Engineer: The target is a DUF1573 domain-containing protein from Sphingobacteriaceae.

Target sequence: MKKYILLVAGAIIISSCNSNTSKQASEQADSANVAVNAEEAPVIKFKQDVYDFGKIQEGQKVSFDFEFVNEGKSPLIISDASATCGCTVPEVPQEPILPGKEGKIRVVFNSTGKSGLQDKPITIRANTVPAETVVRLIGEIVK

Starting binder: PLRRMLRRHREGRLERRRRKGRLSLEEREEDFEELMMIFRAGMEWIEYFGRKRGHSERERRRMKREFMRDFQREFTEFTRDAAEDLLR

Backbone model:
Amino acid sequence: MKKYILLVAGAIIISSCNSNTSKQASEQADSANVAVNAEEAPVIKFKQDVYDFGKIQEGQKVSFDFEFVNEGKSPLIISDASATCGCTVPEVPQEPILPGKEGKIRVVFNSTGKSGLQDKPITIRANTVPAETVVRLIGEIVK
Amino acid sequence: PLRRMLRRHREGRLERRRRKGRLSLEEREEDFEELMMIFRAGMEWIEYFGRKRGHSERERRRMKREFMRDFQREFTEFTRDAAEDLLR
Repeated sequence: MKKYILLVAGAIIISSCNSNTSKQASEQADSANVAVNAEEAPVIKFKQDVYDFGKIQEGQKVSFDFEFVNEGKSPLIISDASATCGCTVPEVPQEPILPGKEGKIRVVFNSTGKSGLQDKPITIRANTVPAETVVRLIGEIVK
Repeated sequence: PLRRMLRRHREGRLERRRRKGRLSLEEREEDFEELMMIFRAGMEWIEYFGRKRGHSERERRRMKREFMRDFQREFTEFTRDAAEDLLR
């Protein structure tokens, strides 16, 4: 109840106070930007942070969805995901993940030109604390 | 992407309202909470992505103003629909 009143008042004030509220809007914007604090930051919780694709033959592709939940109280924004040679992340989520909502990051590994044991880290960068979270593909490529 | 979040919220609310004739108090409260979180998410999205992509503060403020206009339009429709349900 009280938090809705503050958010509603903010929205209504924006609509009615354009000329006289530049310093109030500035103060409200500063408060809204406190999401970089660890206590207020979103929390990305992967259901599984390692995927073992077992044994595959060279030339096969492996695809896996790393599912997660935003367990924090603020919107989760993933800006980037990077991977080592052979792995791609076709896209990161293209919109904020609201508190309590789920998302996924699809990773594709192309085994062409590779052999033996594999351990492929994928680094996910977001507005979390810490900003980087790592998940891994592991497995073995046989000829 | 922010306009898609607003549109998806609106369309989901309107479909439920269409099926039921009007929304319960609990449903209206849940929709309000989601709408406020979309506002927060949009403001944070512009700031976070803007910083990561090198947008100036002026560009981020412009994007925030545009999002605020889109949000105000949706919020006005939301409150109008809620008032109509109350009066029925």

Analyst: All structures, and all judgments of whether binding rises, falls or holds, are computed rather than measured.

Engineer: Tell me whether the binder replacement P1L affects binding.

Analyst: It seems to: predicted binding weakens. The binder's Pro1, in a loop, only grazes target Gln94 and Glu95. With leucine there is no reliable pose, and such faint contacts don't explain why.

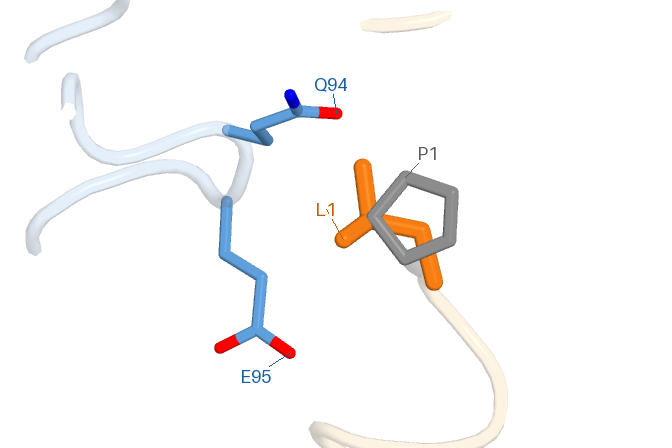
P1L near target Gln94 and Glu95, with the old side chain gray, the new one orange and target residues blue. Dashes in these pictures mark polar contacts in a single prediction; the text counts only contacts that most of the models share.

Engineer: Can you tell me whether Y48H damages the interface?

Analyst: No, binding is expected to hold, so the start stays best. Tyr48, on binder helix 2, rests against target Ile77, Ser79 and Asn127, and histidine keeps the first two. Binder Phe49 loses its contacts, while binder Lys52 gains a hydrogen bond to the target's Ser79 backbone, perhaps compensating.

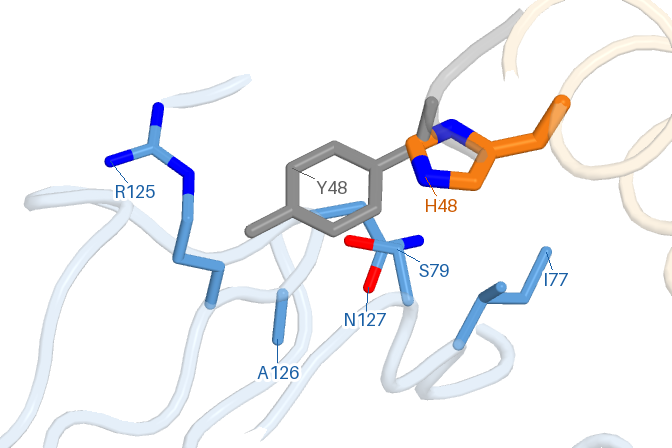
Y48H with target Ile77, Ser79 and Asn127.

Engineer: Does the R40E candidate retain less affinity than the best design so far?

Analyst: Yes, it is predicted to retain less. Arg40, on binder helix 2, lies against target Pro75. Glutamate shortens the side chain and reverses its charge, and either could explain why the binder's placement becomes uncertain.

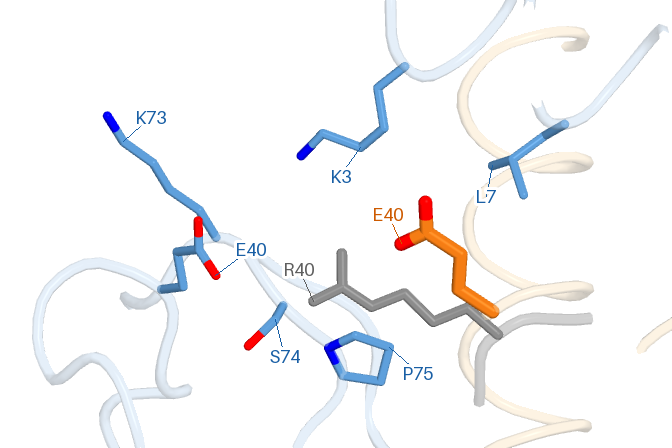
R40E with target Lys73, Ser74 and Pro75.

Engineer: Tell me whether E44F affects binding.

Analyst: It seems to: modelled binding weakens sharply. Glu44, on binder helix 2, touches target Pro75, and phenylalanine leaves no dependable pose. A rigid aromatic ring may be too bulky here.

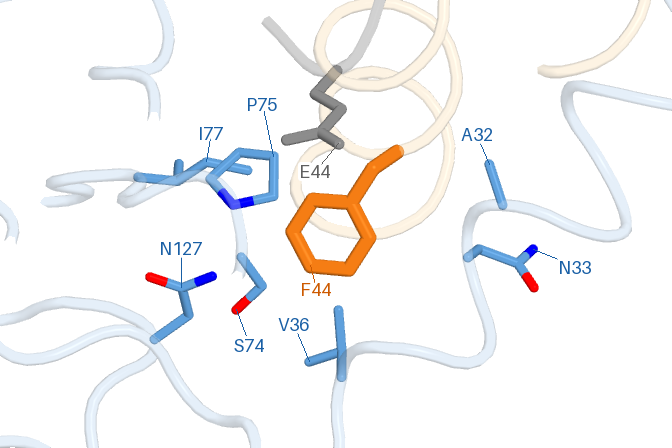
E44F with target Pro75, Ile77 and Asn127.

Engineer: Would A41R/E44D damage the interface?

Analyst: Yes, predicted binding suffers badly. The binder's small Ala41 nestles against target Pro75 and Pro96, and its Glu44 also meets that Pro75. The candidate can't be placed reliably. Arginine might crowd the prolines, or aspartate might fall short, but the effects can't be separated.

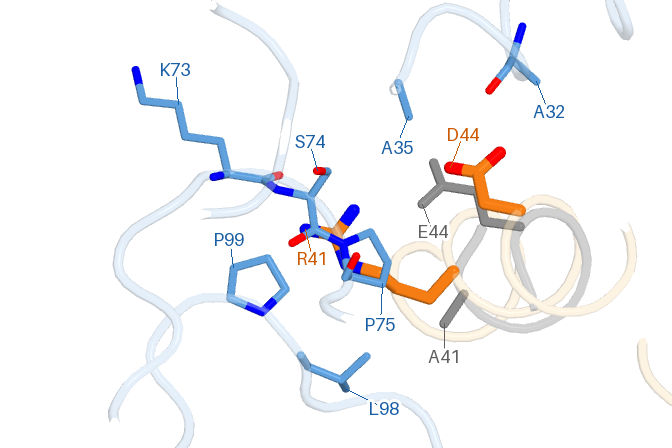
A41R/E44D laid onto the earlier design's pose, near target Pro75, Leu98 and Pro99.

Engineer: Does the E44Q candidate retain less affinity than the best design so far?

Analyst: No, its computed affinity is about the same. Glutamine only brushes target Pro75 and Ile77, where glutamate sat against Pro75. Neither that packing nor the negative charge appears essential.

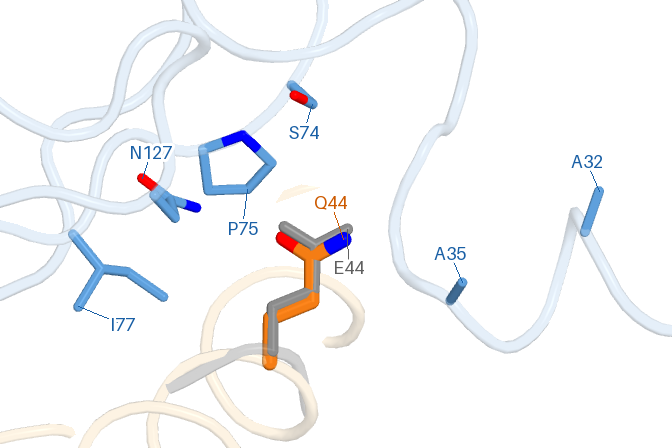
E44Q with target Pro75 and Ile77.

Engineer: Tell me whether R40M changes how the binder binds.

Analyst: It seems to: predicted binding drops. Methionine could in principle mimic arginine's hydrocarbon stem against target Pro75, yet no clear pose emerges. Since glutamate also fares worse, arginine's reach or positive head may matter.

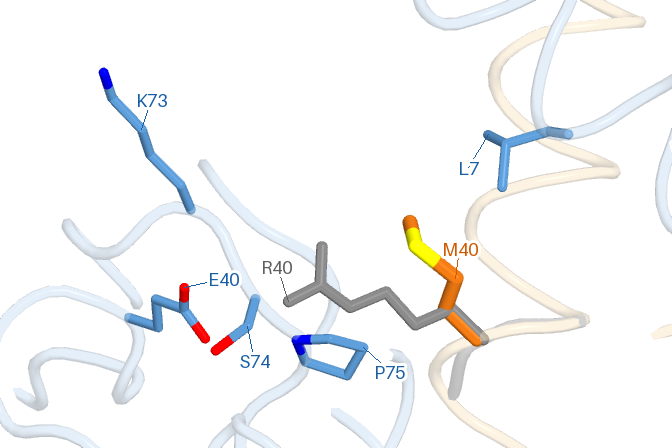
R40M laid onto the earlier design's pose, near target Glu40, Ser74 and Pro75.

Engineer: Can you say whether R40G/K52R damages the interface?

Analyst: Yes, binding is expected to suffer. Glycine removes the side chain that meets target Pro75 and tends to loosen helices, while K52R enlarges the binder residue touching target Ser79. The resulting pose is uncertain. Losing binder Arg40 fits the earlier results, though K52R could contribute.

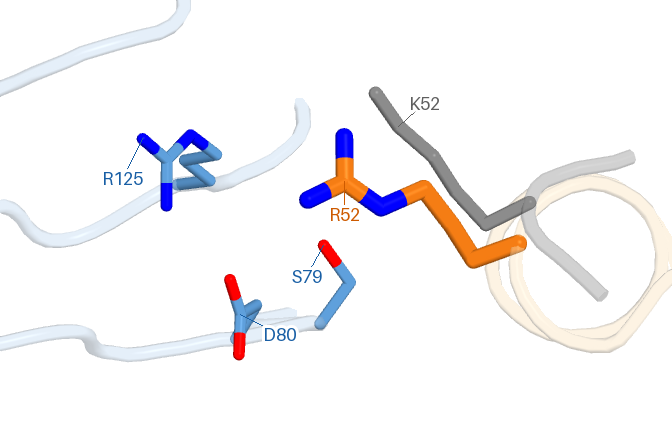
K52R laid onto the earlier design's pose, near target Ser79, Asp80 and Arg125.

Engineer: Does the P1R candidate retain less affinity?

Analyst: No, it is predicted to retain about the same, and the start remains the best design so far. Arginine makes no lasting target contact, so proline's light touch on target Gln94 and Glu95 looks dispensable. Why leucine fares worse remains unexplained.

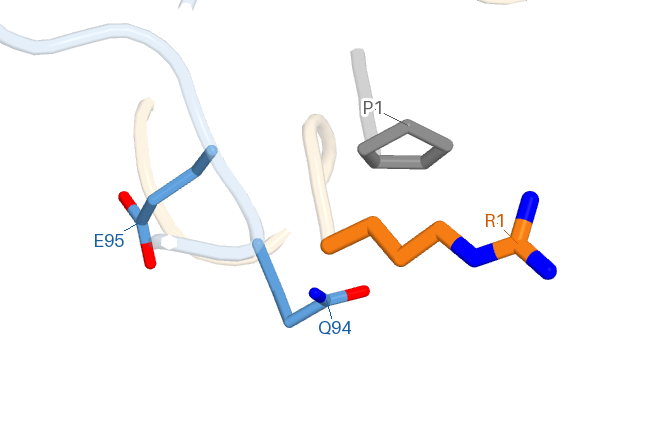
P1R with target Gln94 and Glu95.

Engineer: Tell me whether W45Y affects binding.

Analyst: It seems to: predicted binding improves greatly, and W45Y is carried forward. Trp45, on binder helix 2, spans target Ile77, Gln94, Glu95 and Pro96, whereas tyrosine keeps only the nonpolar Ile77 and Pro96. Binder Arg4 now meets target Glu95, and binder Leu25 meets target Tyr4. The smaller ring may fit this hydrophobic patch better, even though it touches less of the target.

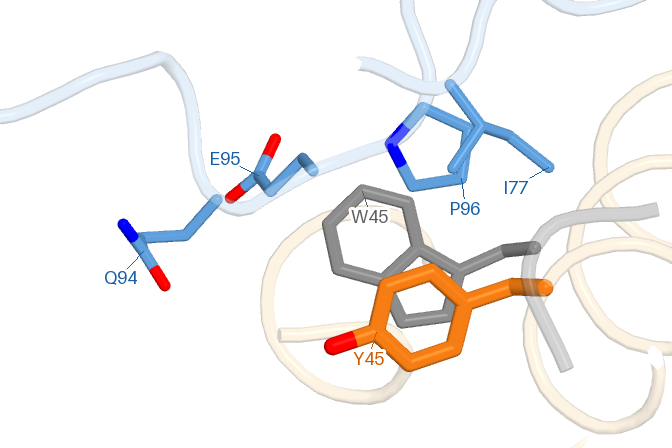
W45Y with target Ile77, Gln94, Glu95 and Pro96.

Engineer: Would adding F49L damage the interface?

Analyst: No, modelled binding benefits, so F49L is kept too. Like phenylalanine, leucine reaches from binder helix 2 to target Ile77 and Ser79, but the pose shifts. Binder Tyr48 now lies against target Ala126 and hydrogen-bonds to the backbone there and at Asn127. The binder gives up Arg4's packing on target Glu95, Phe32's on target Leu6, and Glu29's salt bridge to target Lys3. The smaller side chain may let the helix settle more favorably.

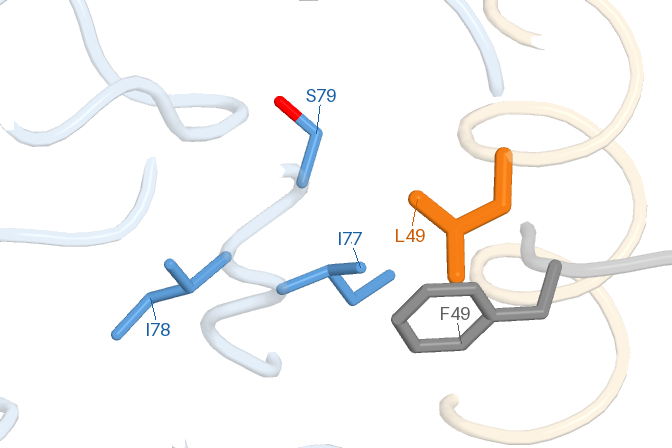
F49L with target Ile77, Ile78 and Ser79.

Engineer: Does the Y48I candidate retain less affinity than the best design so far?

Analyst: No, predicted affinity is about level, and tyrosine stays. Isoleucine still touches target Ile77 and Asn127, but loses Ser79, Ala126 and the backbone hydrogen bonds. Binder Pro1, Arg40 and Leu49 also part from target Glu95, Ser74 and Ile77, respectively. The contacts don't explain this tolerance, but those hydrogen bonds appear optional.

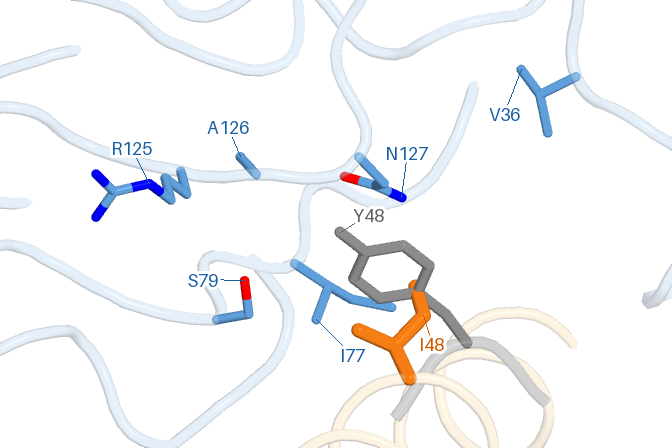
Y48I with target Ile77, Ser79, Ala126 and Asn127.

Engineer: Tell me whether M37I affects binding.

Analyst: It seems to: computed binding falls steeply. Met37, on binder helix 2, lies across target Pro75, Leu98 and Pro99. Isoleucine loses Pro75, and the binder moves. Both are hydrophobic, so methionine's length and flexibility probably let it span a patch that a shorter, branched side chain cannot.

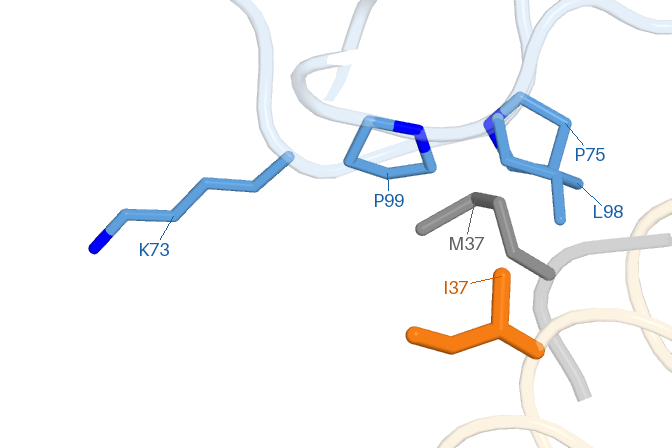
M37I with target Pro75, Leu98 and Pro99.

Engineer: Can you tell me whether F75L damages the interface?

Analyst: No, binding is expected to hold, and the replacement isn't kept. The pose changes, but neither phenylalanine nor leucine at this position on binder helix 3 touches the target consistently.

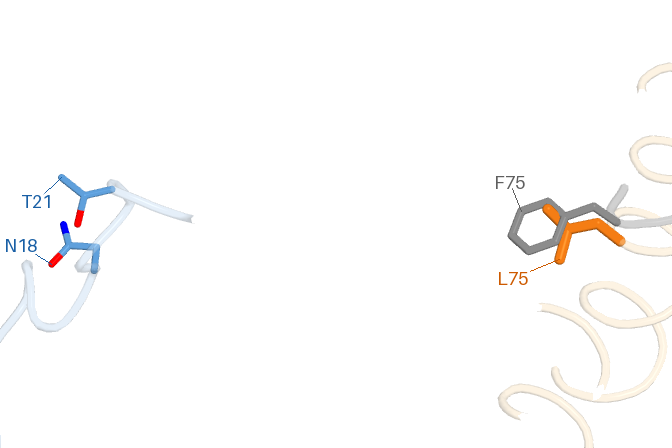
F75L with target Asn18 and Thr21.

Engineer: Does the R61K candidate retain less affinity?

Analyst: No, modelled affinity is much the same, so the best design so far stands. This swap on binder helix 3 preserves the positive charge, and although the pose moves, neither side chain has a steady partner on the target.

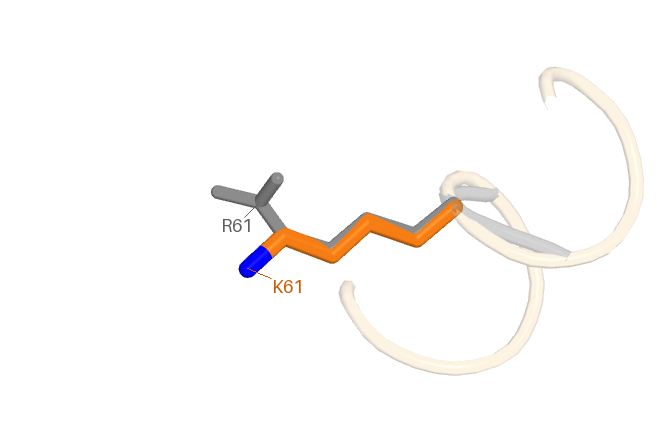
R61K with the old binder laid onto the new pose and no target residue close enough to draw.

Engineer: Tell me whether E29R/E44I affects binding.

Analyst: It seems to: predicted binding improves, and both replacements are kept. On binder helix 2, position 29 has no stable target contact before or after. Binder Glu44 by now only skims target Pro75, Ile77 and Asn127, whereas isoleucine sits against Pro75 and Ile77 in a shifted pose. A compact hydrophobic side chain plausibly suits that surface where phenylalanine doesn't, but neither replacement can be credited alone.

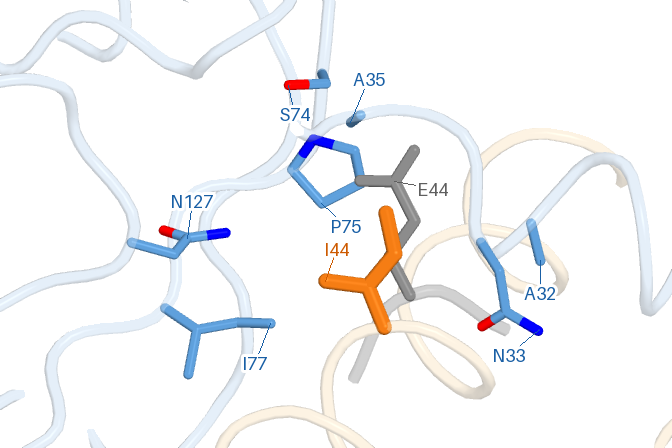
E44I with target Pro75, Ile77 and Asn127.

Engineer: Which design is best overall?

Analyst: The one carrying E29R/E44I/W45Y/F49L. It is predicted to bind far better than the start, with a confidently modelled interface.

Its sequence: PLRRMLRRHREGRLERRRRKGRLSLEERREDFEELMMIFRAGMIYIEYLGRKRGHSERERRRMKREFMRDFQREFTEFTRDAAEDLLR

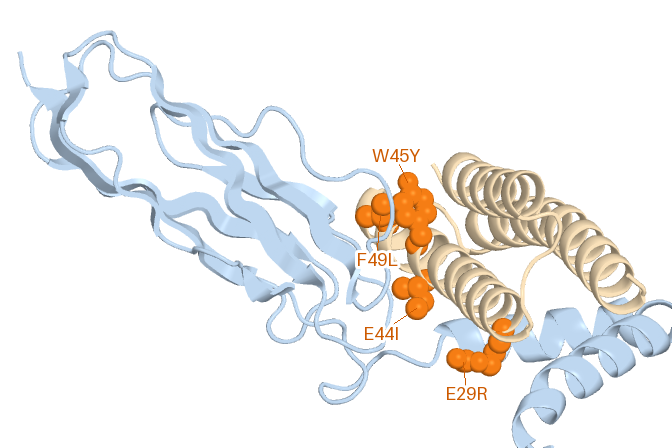
The final complex, with the target pale blue, the binder pale orange and side chains that differ from the start as orange spheres.

Engineer: What does this target want from a binder?

Analyst: The predictions favor a close fit to the nonpolar surface formed by target Pro75, Ile77, Pro96, Leu98 and Pro99. Binder helix 2 covers it with flexible Met37, small Ala41, and Tyr45 and Leu49 in place of larger aromatics. Its Arg40 rests on target Ser74 and Pro75, its Lys52 on target Ser79, and its Ile44 is favored together with Arg29. Binder position 48 accepts tyrosine, histidine or isoleucine.

On binder helix 1, Leu2 and Met5 cover target Pro96, while Arg4 and Arg8 form salt bridges with target Glu95, though no candidate varies these positions.

In the binder, the predictions most strongly disfavor isoleucine at 37, phenylalanine at 44 and the A41R/E44D pair. They also argue against leucine at position 1 and against giving up Arg40. Side-chain shape appears to matter more than added bulk or hydrophobicity alone.